# Designing a nanobody against human BolA-like protein 2

The target is human BolA-like protein 2, a small partner of glutaredoxins in iron–sulfur cluster handling. The site combines a helical surface with a neighboring β-strand.

Target sequence: MELSAEYLREKLQRDLEAEHVEVEDTTLNRCSCSFRVLVVSAKFEGKPLLQRHRLVNACLAEELPHIHAFEQKTLTPDQWARERQK

Starting nanobody: EVQLVESGGGVVQPGGSLRLSCAASGFTHPIVEMYWYRQAAGIERELIASITSGGRTTYVKSVKGRFTISRDNSENTMYLQMNSLRAEDTGLYYCATLSLNPREETLALHWGQGTLVTVSS

Backbone model:
Amino acid sequence: MELSAEYLREKLQRDLEAEHVEVEDTTLNRCSCSFRVLVVSAKFEGKPLLQRHRLVNACLAEELPHIHAFEQKTLTPDQWARERQK
Amino acid sequence: EVQLVESGGGVVQPGGSLRLSCAASGFTHPIVEMYWYRQAAGIERELIASITSGGRTTYVKSVKGRFTISRDNSENTMYLQMNSLRAEDTGLYYCATLSLNPREETLALHWGQGTLVTVSS
């Protein structure tokens, strides 16, 4: 199965019980699979940034070895609500 | 453009030693952690060692005591000293970096191409 933005979005939403997920395919050439994700989940509440990073990485443990570059932004629902009001 | 270039792989006899290097360039944000992964044939890529910008290291059990990760004070070059090599250490060794964009609070993981280590008699 080829990795797609929709596949990643659905898996992150399901496994992290995310309120909102955005996935962007950031691949610059045909040989490098790259993504940027925004994940909003209550599971991030009270967690420092590196711990949130590790939760996302655990969710995608089987996929990440096939992704050349992976950028993530992890927000709590409160942080997301404030970001949208800007 | 972000580049990670691994070097130092080769063919070595059991019990031998190799020193791997990873040169990182093109980063615009601080590299907060650096990693060595390895991938043997038919097995998923596995984290074997990590080092933070402050020099804190971790190792998986199978390499602890035999491998030493270190980082240049310039923080953009990392090394893996591999001693007492065994046949099961054969595989492709990847450098990886975790960088932090402090303004956006985003984390980015990048992988190198890998350098091949073969341990055979």
């Amino acid at each position: 199965m080829e990795l797609s933005a929709e596949y990643l979005r659905e898996k992150l939403q399901r496994d992290l019980e995310a309120e909102h997920v955005e996935v962007e395919d950031t691949t610059l050439n045909r040989c490098s699979c790259s993504f940027r994700v925004l994940v909003v989940s209550a599971k991030f509440e009270g967690k420092p940034l590196l711990q949130r990073h590790r939760l996302v990485n655990a969710c995608l443990a089987e996929e990440l070895p096939h992704i050349h570059a992976f950028e993530q932004k992890t927000l709590t629902p409160d942080q997301w609500a404030r970001e949208r009001q800007k | 453009e972000v580049q990670l270039v691994e070097s130092g792989g080769g063919v070595v006899q059991p019990g031998g030693s190799l020193r791997l290097s990873c040169a990182a360039s093109g980063f615009t944000h601080p590299i907060v952690e650096m990693y060595w992964y390895r991938q043997a044939a038919g097995i998923e890529r596995e984290l074997i060692a990590s080092i933070t910008s402050g020099g804190r290291t971790t190792y998986v059990k199978s390499v602890k005591g035999r491998f030493t990760i270190s980082r240049d004070n310039s923080e953009n070059t990392m090394y893996l000293q591999m001693n007492s090599l065994r046949a099961e250490d054969t595989g492709l060794y990847y450098c990886a970096t975790l960088s932090l964009n402090p303004r956006e609070e985003t984390l980015a993981l990048h992988w190198g191409q890998g350098t091949l280590v073969t341990v055979s008699s």

All structures and binding outcomes here are computer predictions from a modelled interface, not measurements. Numbering is sequential along each chain, and residues belong to the nanobody unless marked as the target's. Each step mutates the parent, the best design so far, which is kept unless a replacement is stated.

## Step 1: L107N/A108T/L109F

In CDR3, L107 packs against target L49, L50 and H53, and A108 against target E71. The backbones of L107 and L109 hydrogen-bond to those of target Q72 and F70. Predicted affinity following these mutations turns out lower.

The backbone bonds survive, but N107 loses both target leucines. A polar amide probably suits that hydrophobic patch poorly, although the other mutations may contribute.

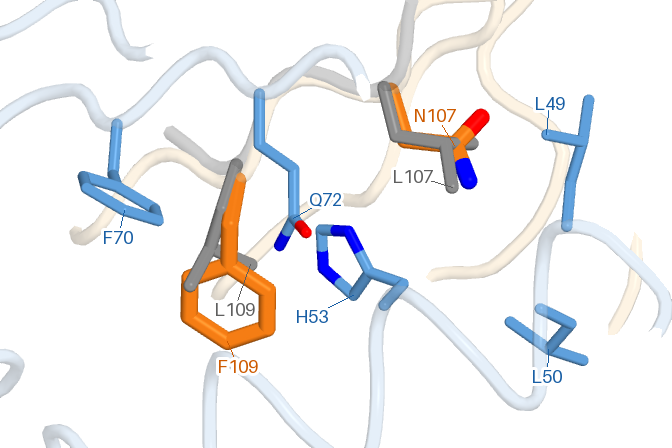
L107N and L109F near target L49, L50, H53 and F70, with old side chains gray, new ones orange and target residues blue. Here and below, any dashes link polar atoms that lie close in one sampled model; the discussion ignores those that don't recur across predictions.

## Step 2: L98S/T106K/L109W

L98 rests on target H53 and T106 on target K73, while L109 pairs with the target strand. Binding under these CDR3 mutations is predicted to be impaired.

No reliable pose emerges. Possible causes include lost packing with serine, crowding by tryptophan, and repulsion between K106 and target K73.

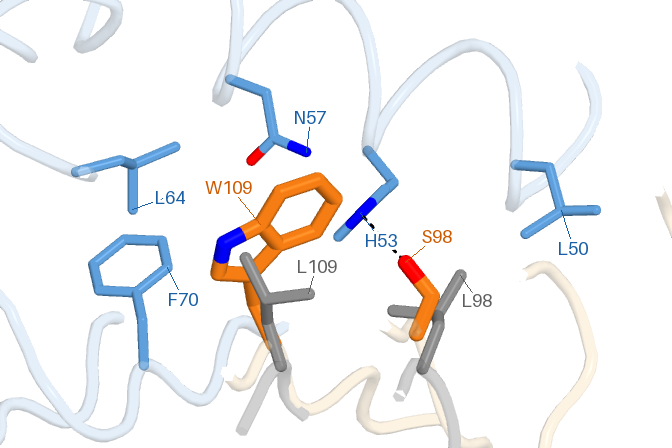
L109W and L98S near target H53, N57 and F70.

## Step 3: T106H/L107H/H110Q

T106 and H110 contact target K73 and A69 along the strand, and L107 covers the hydrophobic patch. With these mutations, the binder likely ranks far below the parent in predicted binding.

Its placement is uncertain, but histidine, like asparagine, may be too polar for position 107.

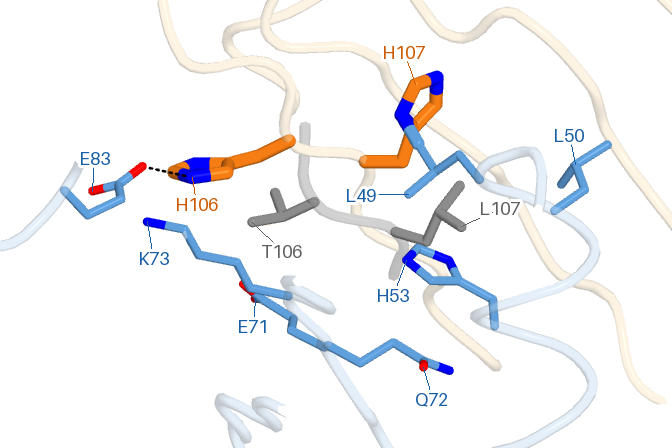
L107H and T106H near target L49, L50, H53 and K73.

## Step 4: E33Y/T106E/H110S

E33 in CDR1 forms a salt bridge with target R54, while T106 and H110 lie against the target strand. Applied to the parent, this set is predicted to strongly disfavor binding.

The new contacts cannot be trusted. Tyrosine cannot form the salt bridge, and E106 might repel target E71, but these effects are not separated.

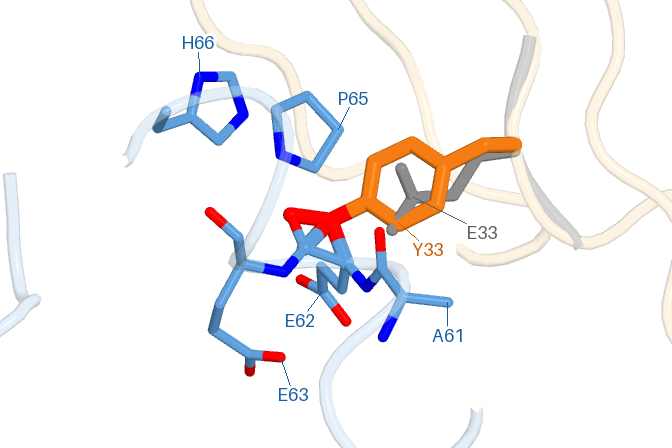
E33Y, with the old binder laid onto the new pose, near target E62, P65 and H66.

## Step 5: E104D/E105W/L107W

E104 grazes target K73, E105 grazes target L49, Q72 and K73, and L107 sits on the patch. Introduced into this binder, the mutations are a large setback for predicted binding.

The complex has no dependable geometry. Two tryptophans may be too bulky for CDR3 to lie along the strand.

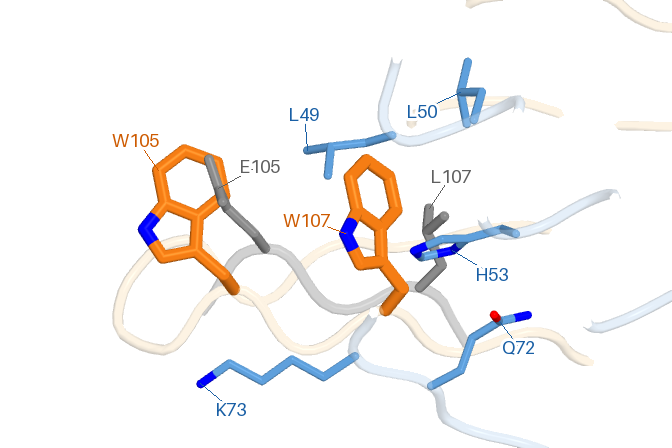
L107W and E105W near target L49, L50, H53 and Q72.

## Step 6: R56S/L100F/E104L

R56 in CDR2 has no lasting contact, while L100 and E104 brush target L49 and K73, respectively. This variant is expected to show binding on par with the parent.

F100 remains peripheral, and the L104 backbone bonds to target K73. Packing on target H53 passes from L107 to L109, and E105 nears the like-charged target E83. Gains and losses may cancel.

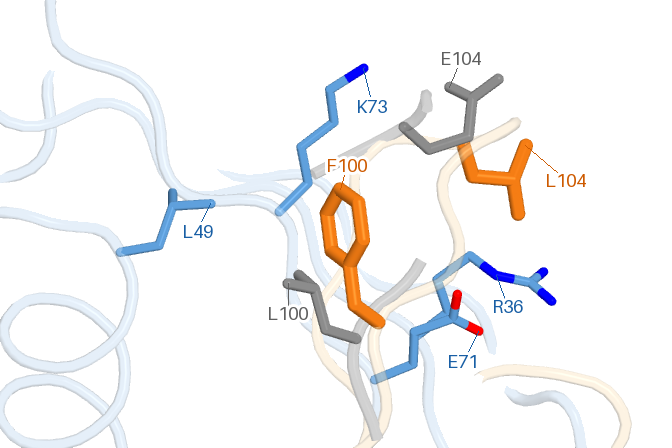
E104L and L100F near target R36, L49, E71 and K73.

## Step 7: T58S/E104K/L109M

T58 in CDR2 makes no steady contact, E104 skims target K73, and L109 holds target F70 through its backbone. Computed affinity following these mutations turns out higher, and the variant becomes the parent.

M109 keeps the backbone bond and adds packing on target H53, while E105 settles against target L49. S58 and K104 gain no contacts, so flexible methionine is the likeliest contributor, though it is not isolated here.

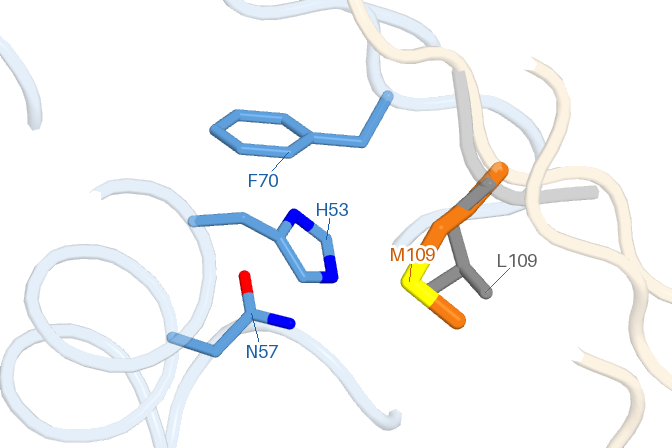
L109M near target H53, N57 and F70.

## Step 8: E33Q/L98Q/M109I

E33 pairs with target R54, and both L98 and M109 press against target H53. Modelled binding under these mutations is severely impaired.

No convincing pose is found. Lost charge, added polarity and a stiff β-branched side chain could each weaken the hold on the target helix.

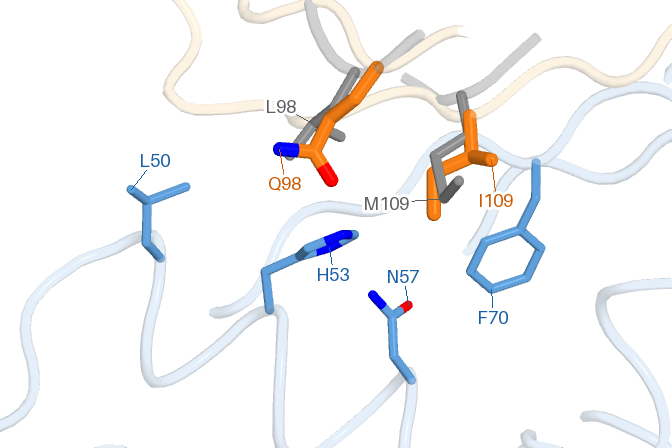
M109I and L98Q near target L50, H53 and F70.

## Step 9: V32I

V32 in CDR1 has no stable contact with the target. With V32I, the binder likely ranks above the parent in predicted binding, and it becomes the new parent.

I32 just reaches target L50, and framework R45 gains a hydrogen bond to the backbone of target L64. The extra carbon plausibly extends coverage of the hydrophobic patch.

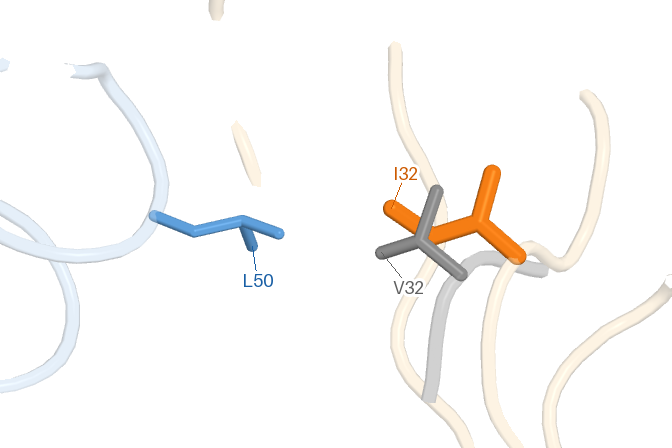
V32I near target L50.

## Step 10: H29G/P30S/R56S

None of these CDR1 and CDR2 residues touches the target consistently. Applied to the parent, the set is predicted to be binding-neutral.

The replacements also stay out of contact. Elsewhere, I32, R45 and T106 gain contacts while M109 loses its packing on target H53, shifts that may offset one another.

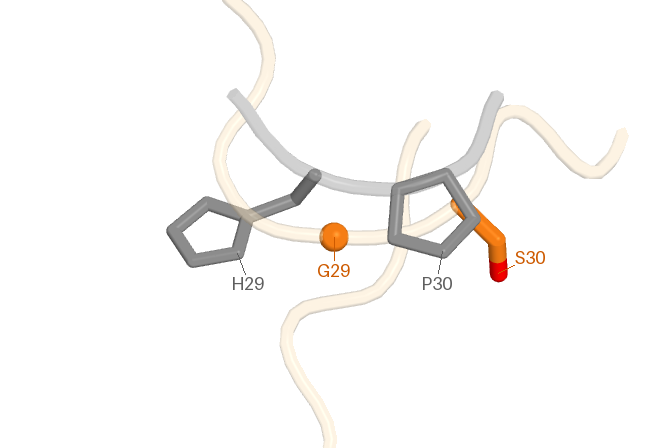
H29G and P30S, with no target residue close enough to draw.

## Step 11: M34R/R56S/S99T

These residues, one from each CDR, all lack steady target contacts. Introduced together, the mutations are a slight improvement for predicted binding and are carried forward.

None of the new side chains engages the target. However, R45 bonds to the backbone of target I67, E105 packs against target L49, and T106 against target Q72. Any benefit is probably indirect.

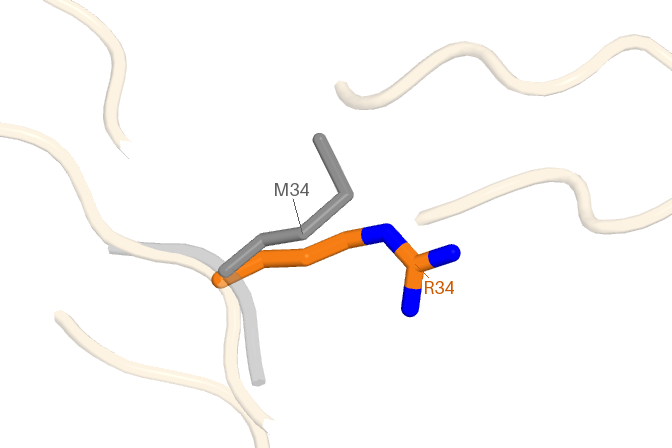
M34R, with no target residue close enough to draw.

## Step 12: I32V

In the current parent, I32 packs against target L50. The I32V variant is expected to show weaker binding than the parent.

Valine loses that contact. This mirrors step 9 and supports the inference that isoleucine's extra reach matters.

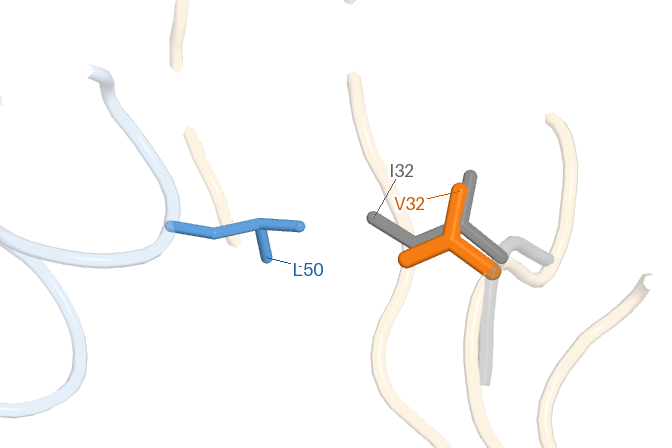
I32V near target L50.

## Step 13: K104R/L107F/M109L

K104 lightly touches target K73, L107 covers the patch, and M109 lies against target H53. Predicted affinity following these mutations turns out much lower.

F107 retains leucine's contacts, but R104 approaches the like-charged target R36 and L109 loses target H53. R45 also loses its bonds to target L64 and I67. Repulsion and lost contacts may both contribute.

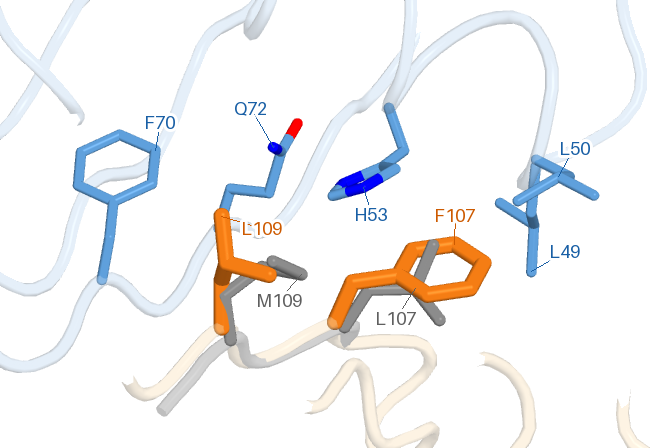
L107F and M109L near target L49, L50, H53 and F70.

## Step 14: M109L

M109, which packs against target H53 and pairs with target F70, now changes alone. Binding under M109L is predicted to be greatly impaired.

Leucine keeps the backbone bond but loses the packing, and the same two R45 bonds disappear. Since step 10 loses the contact with target H53 harmlessly, unbranched methionine probably helps seat the wider interface as well.

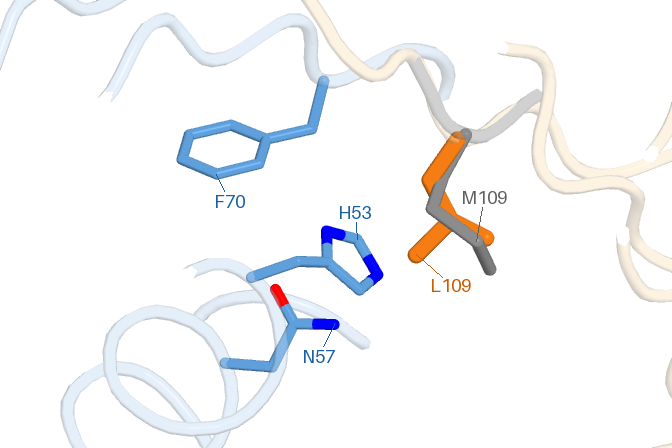
M109L near target H53, N57 and F70.

## Step 15: I32M/E105M/T106S

I32 contacts target L50, E105 contacts target L49, and T106 spans target E71 to K73. With these mutations, the binder likely ranks below the parent in computed binding.

Neither methionine maintains the earlier packing. S106 hydrogen-bonds to target E71 but leaves target Q72, and the E33 salt bridge is lost. Poorer coverage of the target leucines is one plausible cause.

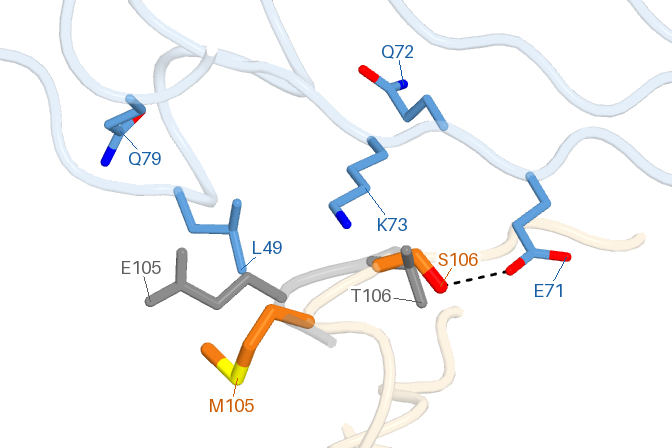
T106S and E105M near target L49, E71, Q72 and K73.

## Step 16: E105S/T106K/L107T

These consecutive residues contact both the target's leucine patch and its strand. Applied to the parent, the set is predicted to heavily disfavor binding.

The pose is unresolved. Serine and threonine may leave the patch exposed, while K106 again risks repelling target K73.

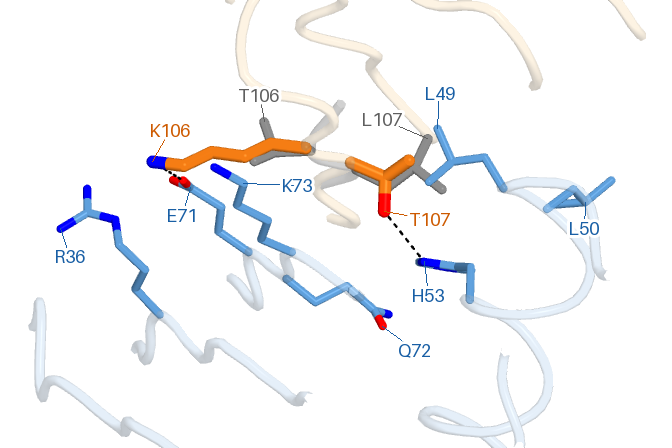
L107T and T106K near target L49, L50, H53 and K73.

## Step 17: R34M

R34 has no persistent target contact. Introduced into this binder, R34M is a neutral change for predicted binding, so R34 stays.

M34 makes no contact either, suggesting that arginine does not explain step 11. T106 gains a hydrogen bond to target E71, and the E33 salt bridge disappears without evident net cost.

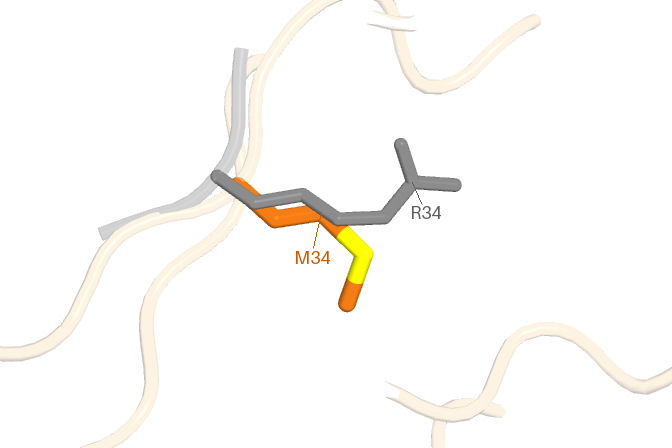
R34M, with no target residue close enough to draw.

## Step 18: R103E

R103 lies in CDR3 without steadily touching the target. The R103E variant is expected to bind on par with the parent, which is retained.

E103 also finds no target partner, which probably explains why the charge reversal is tolerated.

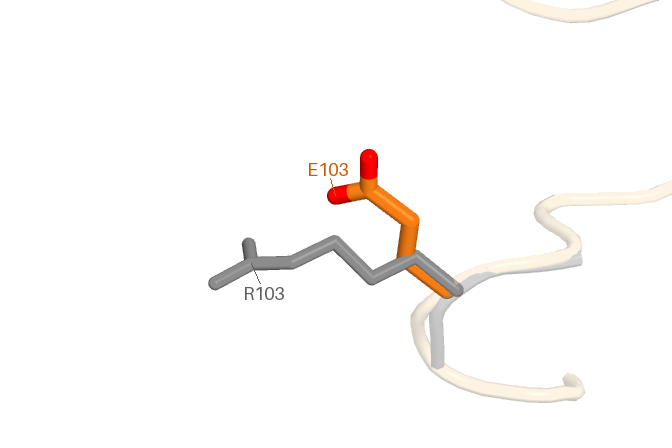
R103E, with no target residue close enough to draw.

## The resulting design and what the target wants

The best design comes from step 11 and carries V32I/M34R/R56S/T58S/S99T/E104K/L109M. Its predicted binding is far better than that of the starting nanobody, with moderate confidence in the modelled interface.

Final sequence: EVQLVESGGGVVQPGGSLRLSCAASGFTHPIIERYWYRQAAGIERELIASITSGGSTSYVKSVKGRFTISRDNSENTMYLQMNSLRAEDTGLYYCATLTLNPRKETLAMHWGQGTLVTVSS

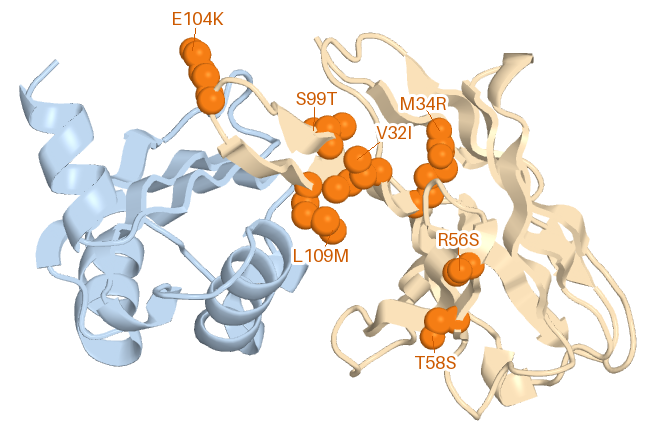
The final complex, with the target pale blue, the binder pale orange and side chains that differ from the start as orange spheres.

The predictions favor a CDR3 that pairs with the target strand, with the backbones of L107, M109 and W111 bonding to target Q72, F70 and H68. The clearest side-chain preferences, each tested alone, are methionine over leucine at 109, beside target H53, and isoleucine over valine at 32, beside target L50.

Less directly, the predictions favor leucine at 107 on the hydrophobic patch, leucine at 98 against target H53, and threonine at 106 along the strand. R45 supplies hydrogen bonds to the target backbone, and E33 pairs with target R54, although that salt bridge appears dispensable.

Polar or very bulky residues at 107, polar residues at 98 and charges at 106 are best avoided, though this evidence comes only from combined mutations. Positions outside the interface, such as 29, 30, 34, 56 and 103, tolerate the substitutions tried with little change in predicted binding.